Designing a Minibinder Against a Peptidase A2 Domain

The target is a peptidase A2 domain-containing protein from the Terrabacteria group.

Target sequence: MGTFHITLAVGDPQGESYVPVEALVDTGATYTMLPASMLQNLGVVPHDRAEFELADGNVAEMDIGRTWVRIDGRSEIVPIIFGEEGTTALLGAVTLEIFRLGVDLVRQELIPVRGLVMASGEHRYRLMQPSV

Starting binder sequence: MPVFDKIAEFFRERKALSQKEKQSVFQEIQQDLRELKKEAGGSGELIKELKALFEELEDEHPELQRSIRVYHENYLEALQ

Modelled complex:
Amino acid sequence: MGTFHITLAVGDPQGESYVPVEALVDTGATYTMLPASMLQNLGVVPHDRAEFELADGNVAEMDIGRTWVRIDGRSEIVPIIFGEEGTTALLGAVTLEIFRLGVDLVRQELIPVRGLVMASGEHRYRLMQPSV
Amino acid sequence: MPVFDKIAEFFRERKALSQKEKQSVFQEIQQDLRELKKEAGGSGELIKELKALFEELEDEHPELQRSIRVYHENYLEALQ
């Protein structure tokens, strides 16, 4: 279920050119979804296809690619679904995890969260974000 | 400057624009800024004027402050 919109930036595969995108923060969506025309214009090439259940319950086969996403000055490569034109761009759960961001529903903003790493029979450690 | 008017108008009308229209306006403005940089032989004055515009936009649209900062950052990249 979507919560609120934010503006993020999507980059070309080399991370050299970025375009702002207004996306709905949706922790119910596994992957970030962006308009196919935007991704094609940036030169993002899909590497896979899969079936996904849409919000209306219908199933569609959609392309999957990877490119840079920038949030609050930090860039990461994330998996992205090529969405149909006219649908809302979505910021999905996998992207939030990669950025170590959570959702504050009251303030309608993304907030830093601590990542968790679990290793069987090994030393446990934490990924810590430096102070802002 | 017509490009600064386009930027201000975008934030006033953004809710009526589709995602595709927003992208088109962004790219048009990017190109306009690149052309102004070439005509001016540099970007220093454009950066100052853009900063002043974006400060005014943040005051005018306090609910969009973070979004405005993202657009500002990305327009500044066109001037580098």

All structures and outcomes described here are computed, and none is measured.

The first design applies p.Tyr71Leu/p.Asn74Gln to the starting binder, our initial reference, and the predicted effect is strongly negative. In binder helix 4, Tyr71 rests against target Thr7 and Pro20 and hydrogen-bonds to Glu22, while Asn74 meets target Pro20 and hydrogen-bonds to Arg70. Leucine lacks the ring and hydroxyl, and glutamine moves the amide outward. The variant cannot be placed reliably on the target, and either substitution could be responsible.

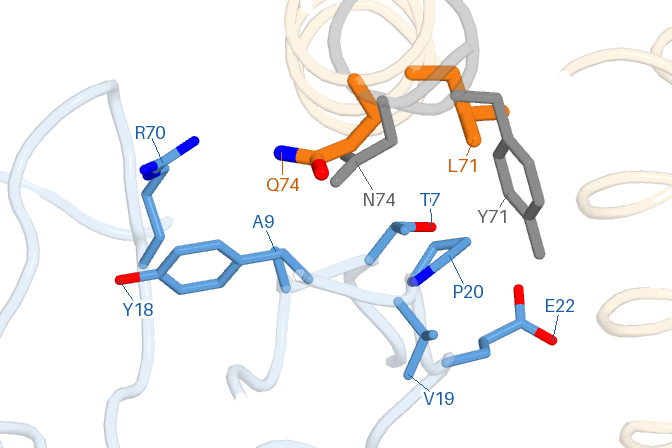
The p.Tyr71Leu/p.Asn74Gln sites near target Thr7, Pro20, Glu22 and Arg70, with old side chains in gray, new ones in orange and target residues in blue. Dashes in these pictures mark polar contacts in a single prediction; the description keeps to bonds found in a majority of the models.

With p.Tyr71Arg, the binder greatly underperforms the reference in silico. Arginine could in principle pair with target Glu22, yet no dependable binding mode emerges. A flexible, charged chain is probably a poor replacement for a ring lying against target Thr7 and Pro20.

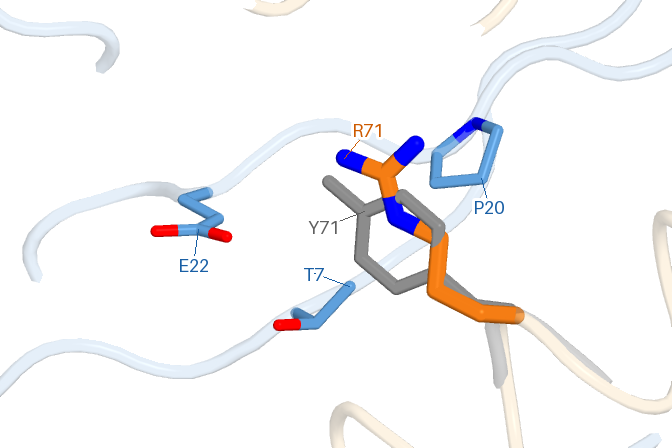
The p.Tyr71Arg variant laid onto the reference pose, beside target Thr7, Pro20 and Glu22.

The pair p.Phe10Leu/p.Gln19Asn is predicted to diminish binding sharply. Binder Gln19, in helix 2, hydrogen-bonds to the backbone of target Glu22, which the shorter asparagine may not reach. Phe10, in helix 1, has no lasting target contact but might support the binder's fold. The resulting complex is too uncertain to distinguish these explanations.

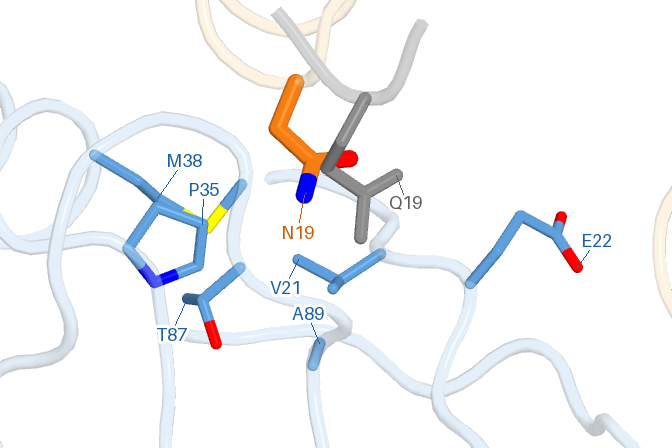
The p.Gln19Asn site with target Val21, Glu22 and Met38.

Next, p.Asn74Asp comes out far behind in the prediction. It turns the amide that bonds to target Arg70 into a carboxylate of similar size, and the binder no longer has a clear placement. The charges look complementary, but stripping water from an acid beside the nonpolar target Pro20 may cost more than ion pairing returns.

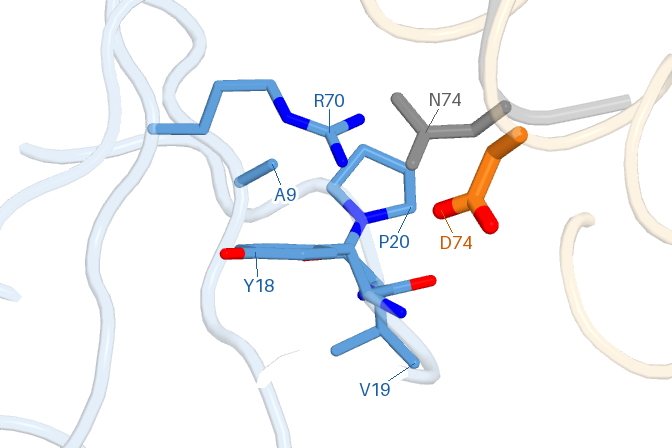
The p.Asn74Asp site with target Ala9, Pro20 and Arg70.

For p.Tyr71Asp, the predicted effect is large and negative. The binding geometry is unresolved, though chemistry suggests two problems: aspartate is too small to cover target Thr7 and Pro20 as tyrosine does, and it brings a like charge toward target Glu22.

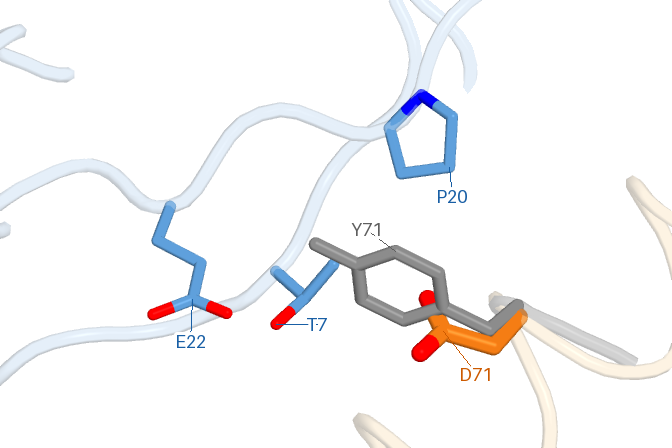
The p.Tyr71Asp variant superimposed on the reference pose, near target Thr7, Pro20 and Glu22.

The design carrying p.Asn74Tyr underperforms by a wide margin in silico. A bulky aromatic ring may not fit where the small amide meets target Pro20 and Arg70, although there is no trustworthy model of the complex in which to check this.

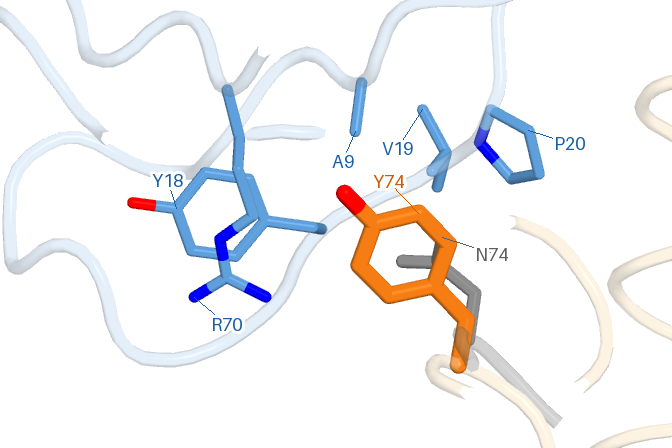
The p.Asn74Tyr site with target Tyr18, Pro20 and Arg70.

Combining p.Gln30Ile/p.Tyr71Asp is predicted to diminish binding greatly. Gln30, in binder helix 2, only grazes target Tyr18, and the variant finds no convincing position on the target. Because Asp71 alone gives a similar result, all we learn about Ile30 is that it does not compensate.

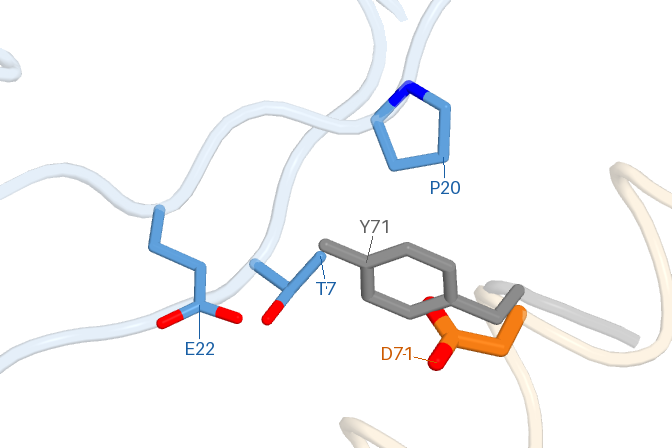
The p.Tyr71Asp site of this variant, overlaid on the reference pose with target Thr7, Pro20 and Glu22.

The design with p.Arg14Phe/p.Lys20Gln comes out ahead in the prediction and becomes the reference. In binder helix 1, Arg14 forms a salt bridge with target Glu22, whereas Phe14 lies against that same residue. In helix 2, Lys20 brushes target Glu85, and Gln20 has no consistent partner. Exposed salt bridges often contribute little because water competes for both charges, so a ring covering the glutamate's methylene groups may serve better. Neither substitution is tested alone, however.

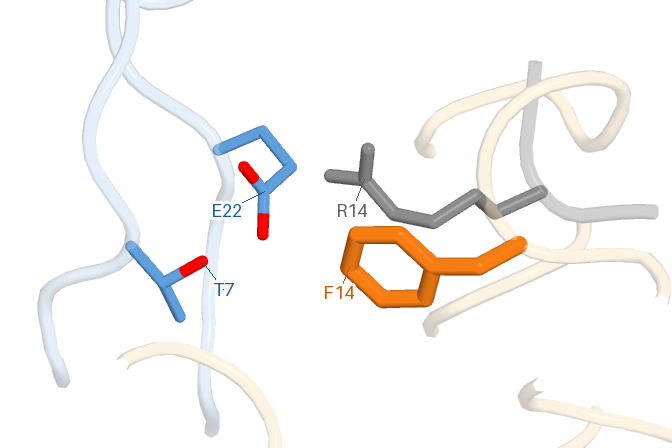
The p.Arg14Phe site with target Thr7 and Glu22.

On this background, p.Gln20Asn/p.Ser67Trp has a strongly negative predicted effect. Ser67, in binder helix 4, hydrogen-bonds to target Thr7; tryptophan removes the hydroxyl and demands far more room. Since binder Gln20 holds no regular contact, crowding at position 67 is the likelier cause, but the variant's placement is too doubtful to confirm it.

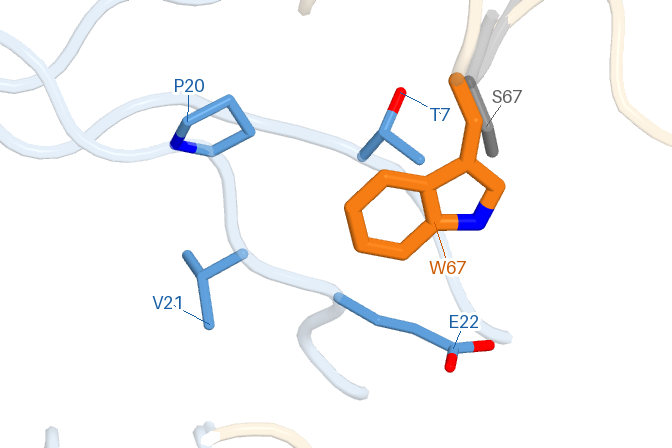
The p.Ser67Trp site with target Thr7, Pro20, Val21 and Glu22.

The pair p.Gln23Ile/p.Arg66Lys is predicted to boost binding greatly, and both substitutions enter the reference. In binder helix 2, Gln23 only skims target Val19, Met38 and Asn41, whereas Ile23 settles against Val19 and Met38, nonpolar partners that suit its branched hydrocarbon. Binder Gln19 also gains packing against target Glu22. In helix 4, Arg66 lightly touches target Ile6 and Asp72, while Lys66 forms a salt bridge with target Glu109, as arginine does in the starting binder. Both the new packing and the recovered ion pair may contribute.

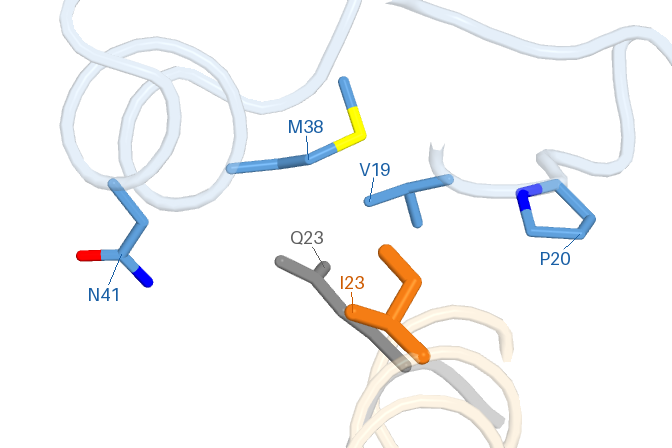
The p.Gln23Ile site with target Val19, Met38 and Asn41.

With p.Phe26Tyr/p.Val70Ala, the design underperforms the reference in silico. Phe26, in binder helix 2, covers target Val19 and Pro20, but tyrosine keeps only Pro20. Val70, in helix 4, reaches target Thr7 and Pro20, but alanine keeps only Thr7. Each substitution thins the nonpolar packing, so either may account for the decline.

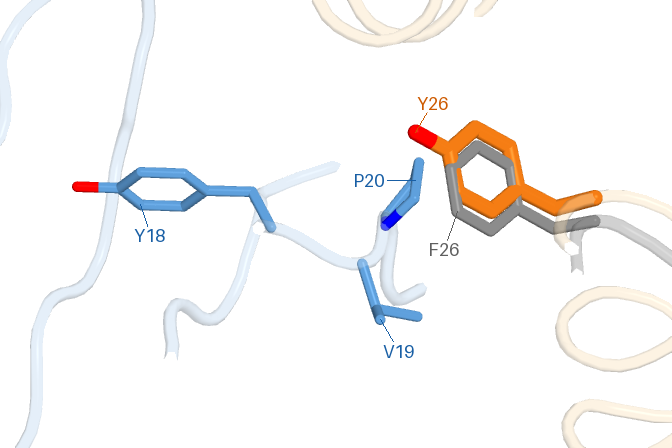
The p.Phe26Tyr site with target Tyr18, Val19 and Pro20.

Applied to the current reference, p.Asn74Asp again comes out far behind in the prediction. Here Asn74 simply rests on target Pro20, and aspartate retains that contact while adding a salt bridge to target Arg70. The contacts alone do not explain the loss. The cost of partly burying a charge would fit both results with this substitution.

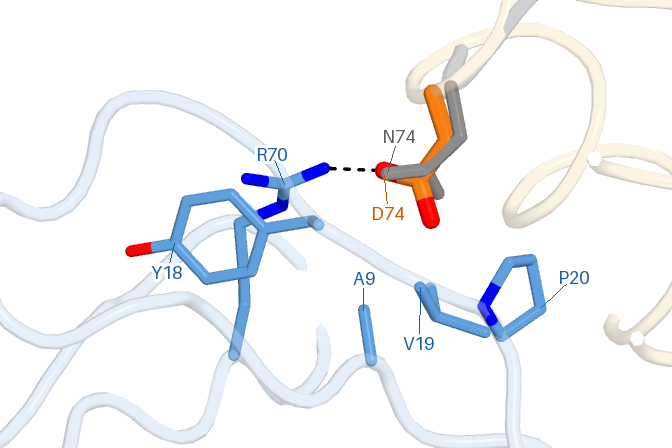
The p.Asn74Asp site among target Ala9, Tyr18, Val19, Pro20 and Arg70.

The substitution p.Asp59Glu leaves predicted binding essentially unchanged and is not retained. Neither acid engages the target from this position in binder helix 3, so one extra methylene group presumably matters little.

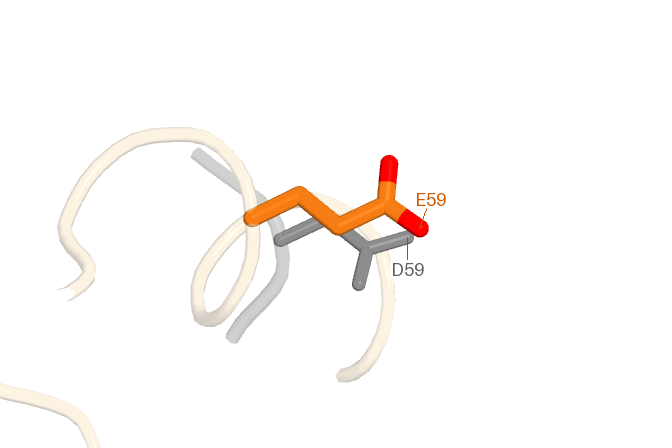
The p.Asp59Glu site, with no target residue close enough to draw.

The predicted effect of p.Tyr71Trp/p.Glu77Thr is strongly negative. Tryptophan preserves the tyrosine's packing against target Thr7 and Pro20 and extends it to Glu22. Further along binder helix 4, threonine loses the salt bridge from Glu77 to target Arg70. That loss is a plausible cause, although the larger ring may also fit awkwardly.

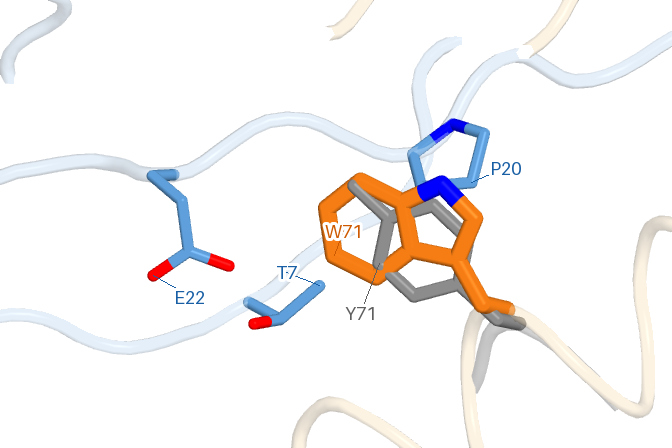
The p.Tyr71Trp site with target Thr7, Pro20 and Glu22.

The design with p.Asn74Leu outperforms the reference in silico and replaces it. Leucine keeps the contact with target Pro20 and also reaches Ala9, although binder Tyr71 loses its packing against target Thr7. Together with the aspartate and tyrosine results, this suggests that the site prefers a medium-sized nonpolar side chain, which can cover the surface without burying a charge or crowding it.

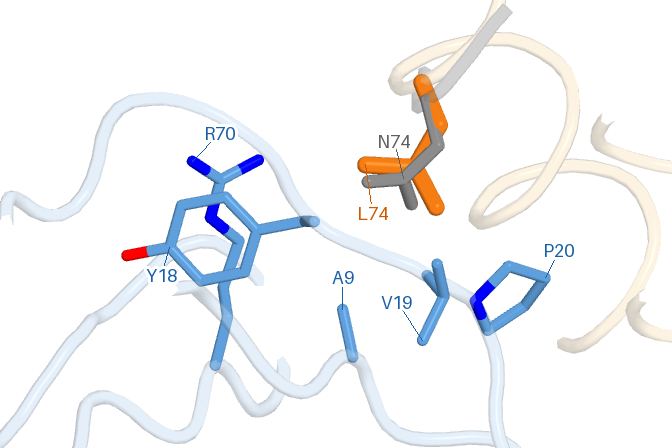
The p.Asn74Leu site with target Ala9, Pro20 and Arg70.

Introducing p.Glu73Leu/p.Glu77Lys is predicted to diminish binding severely. In the reference, Glu73 of binder helix 4 makes only glancing contact with target Gly73, while binder Glu77 pairs with target Arg70. Lysine would turn that attraction into repulsion. The variant has no well-defined docking geometry, and a contribution from Leu73 cannot be excluded.

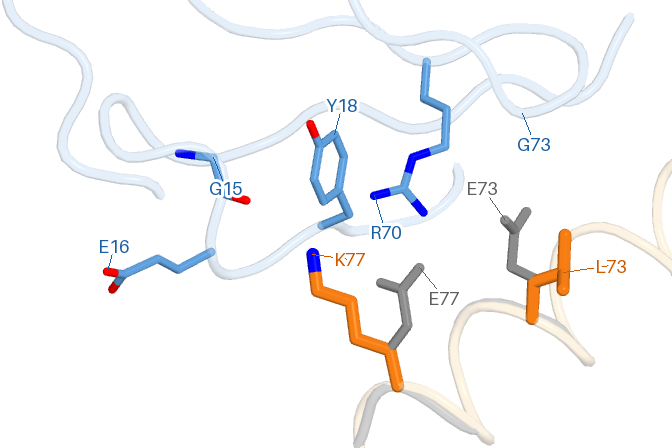
The p.Glu73Leu/p.Glu77Lys variant laid onto the reference pose, near target Tyr18, Arg70 and Gly73.

The single substitution p.Phe26Val falls far behind in the prediction. Valine still touches target Pro20, but binder Leu74 loses target Ala9, while binder Tyr71 regains packing on target Thr7 and a hydrogen bond to Glu22. These shifts suggest that the large ring helps set how the binder sits on the target.

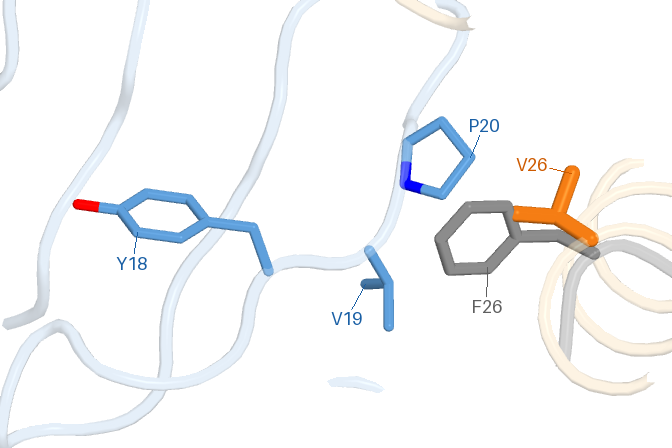
The p.Phe26Val site with target Tyr18, Val19 and Pro20.

With p.Gln19Glu/p.Phe26Tyr, the binder heavily underperforms in silico. Glu19 keeps the glutamine's packing against target Val21 and Glu22 and its backbone hydrogen bond, but loses target Met38 and places one acid beside another. Tyr26 stays on target Pro20 and adds a hydrogen bond to the backbone of Tyr18. Charge repulsion, the cost of dehydrating the new hydroxyl, or both may outweigh that bond.

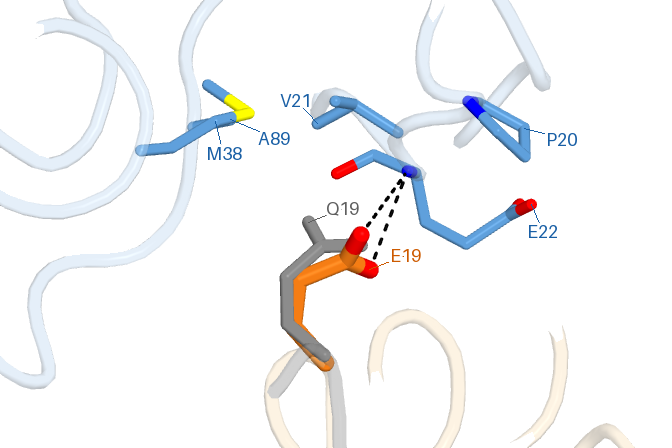
The p.Gln19Glu site with target Val21, Glu22 and Met38.

The best design overall carries p.Arg14Phe/p.Lys20Gln/p.Gln23Ile/p.Arg66Lys/p.Asn74Leu. It comes out far ahead of the starting binder in the prediction, and its interface is modelled with confidence.

Final binder sequence: MPVFDKIAEFFREFKALSQQEKISVFQEIQQDLRELKKEAGGSGELIKELKALFEELEDEHPELQKSIRVYHELYLEALQ

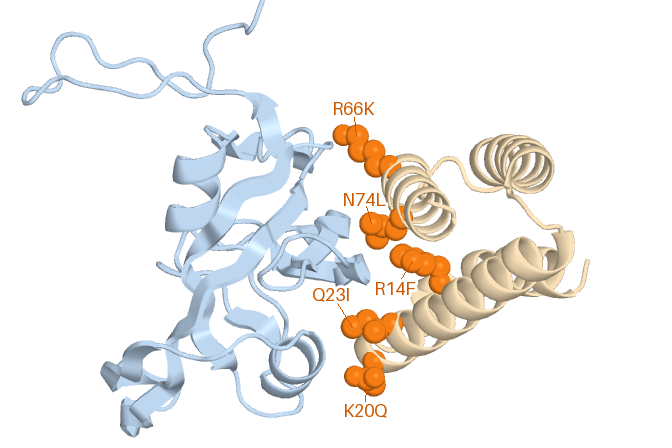
The whole final complex, with the target in pale blue, the binder in pale orange and side chains that differ from the start as orange spheres.

Against this target, the predictions favor a binder whose helices 2 and 4 present a nonpolar face to target Pro20, Ala9 and Met38. Binder Phe26 and Tyr71 supply aromatic rings over Pro20, Leu74 spans Ala9 and Pro20, Ile23 meets Met38, and Val70 rests on target Thr7. Around target Glu22, the favored design places Phe14, Lys22 and a neutral Gln19 long enough to bond to the backbone. It also keeps the small Ser67 hydroxyl at target Thr7 and two salt bridges, from binder Lys66 to target Glu109 and from binder Glu77 to target Arg70.

Single substitutions argue against a charge at binder position 71, an acid or a bulky ring at 74, and a small side chain at 26. Paired substitutions caution, less decisively, against shortening or charging Gln19, adding a hydroxyl to Phe26, enlarging Ser67, trimming Val70 and removing the charge of Glu77. Near target Pro20, the predictions favor well-fitted nonpolar side chains over polar ones, even when the polar choice adds a hydrogen bond or a salt bridge.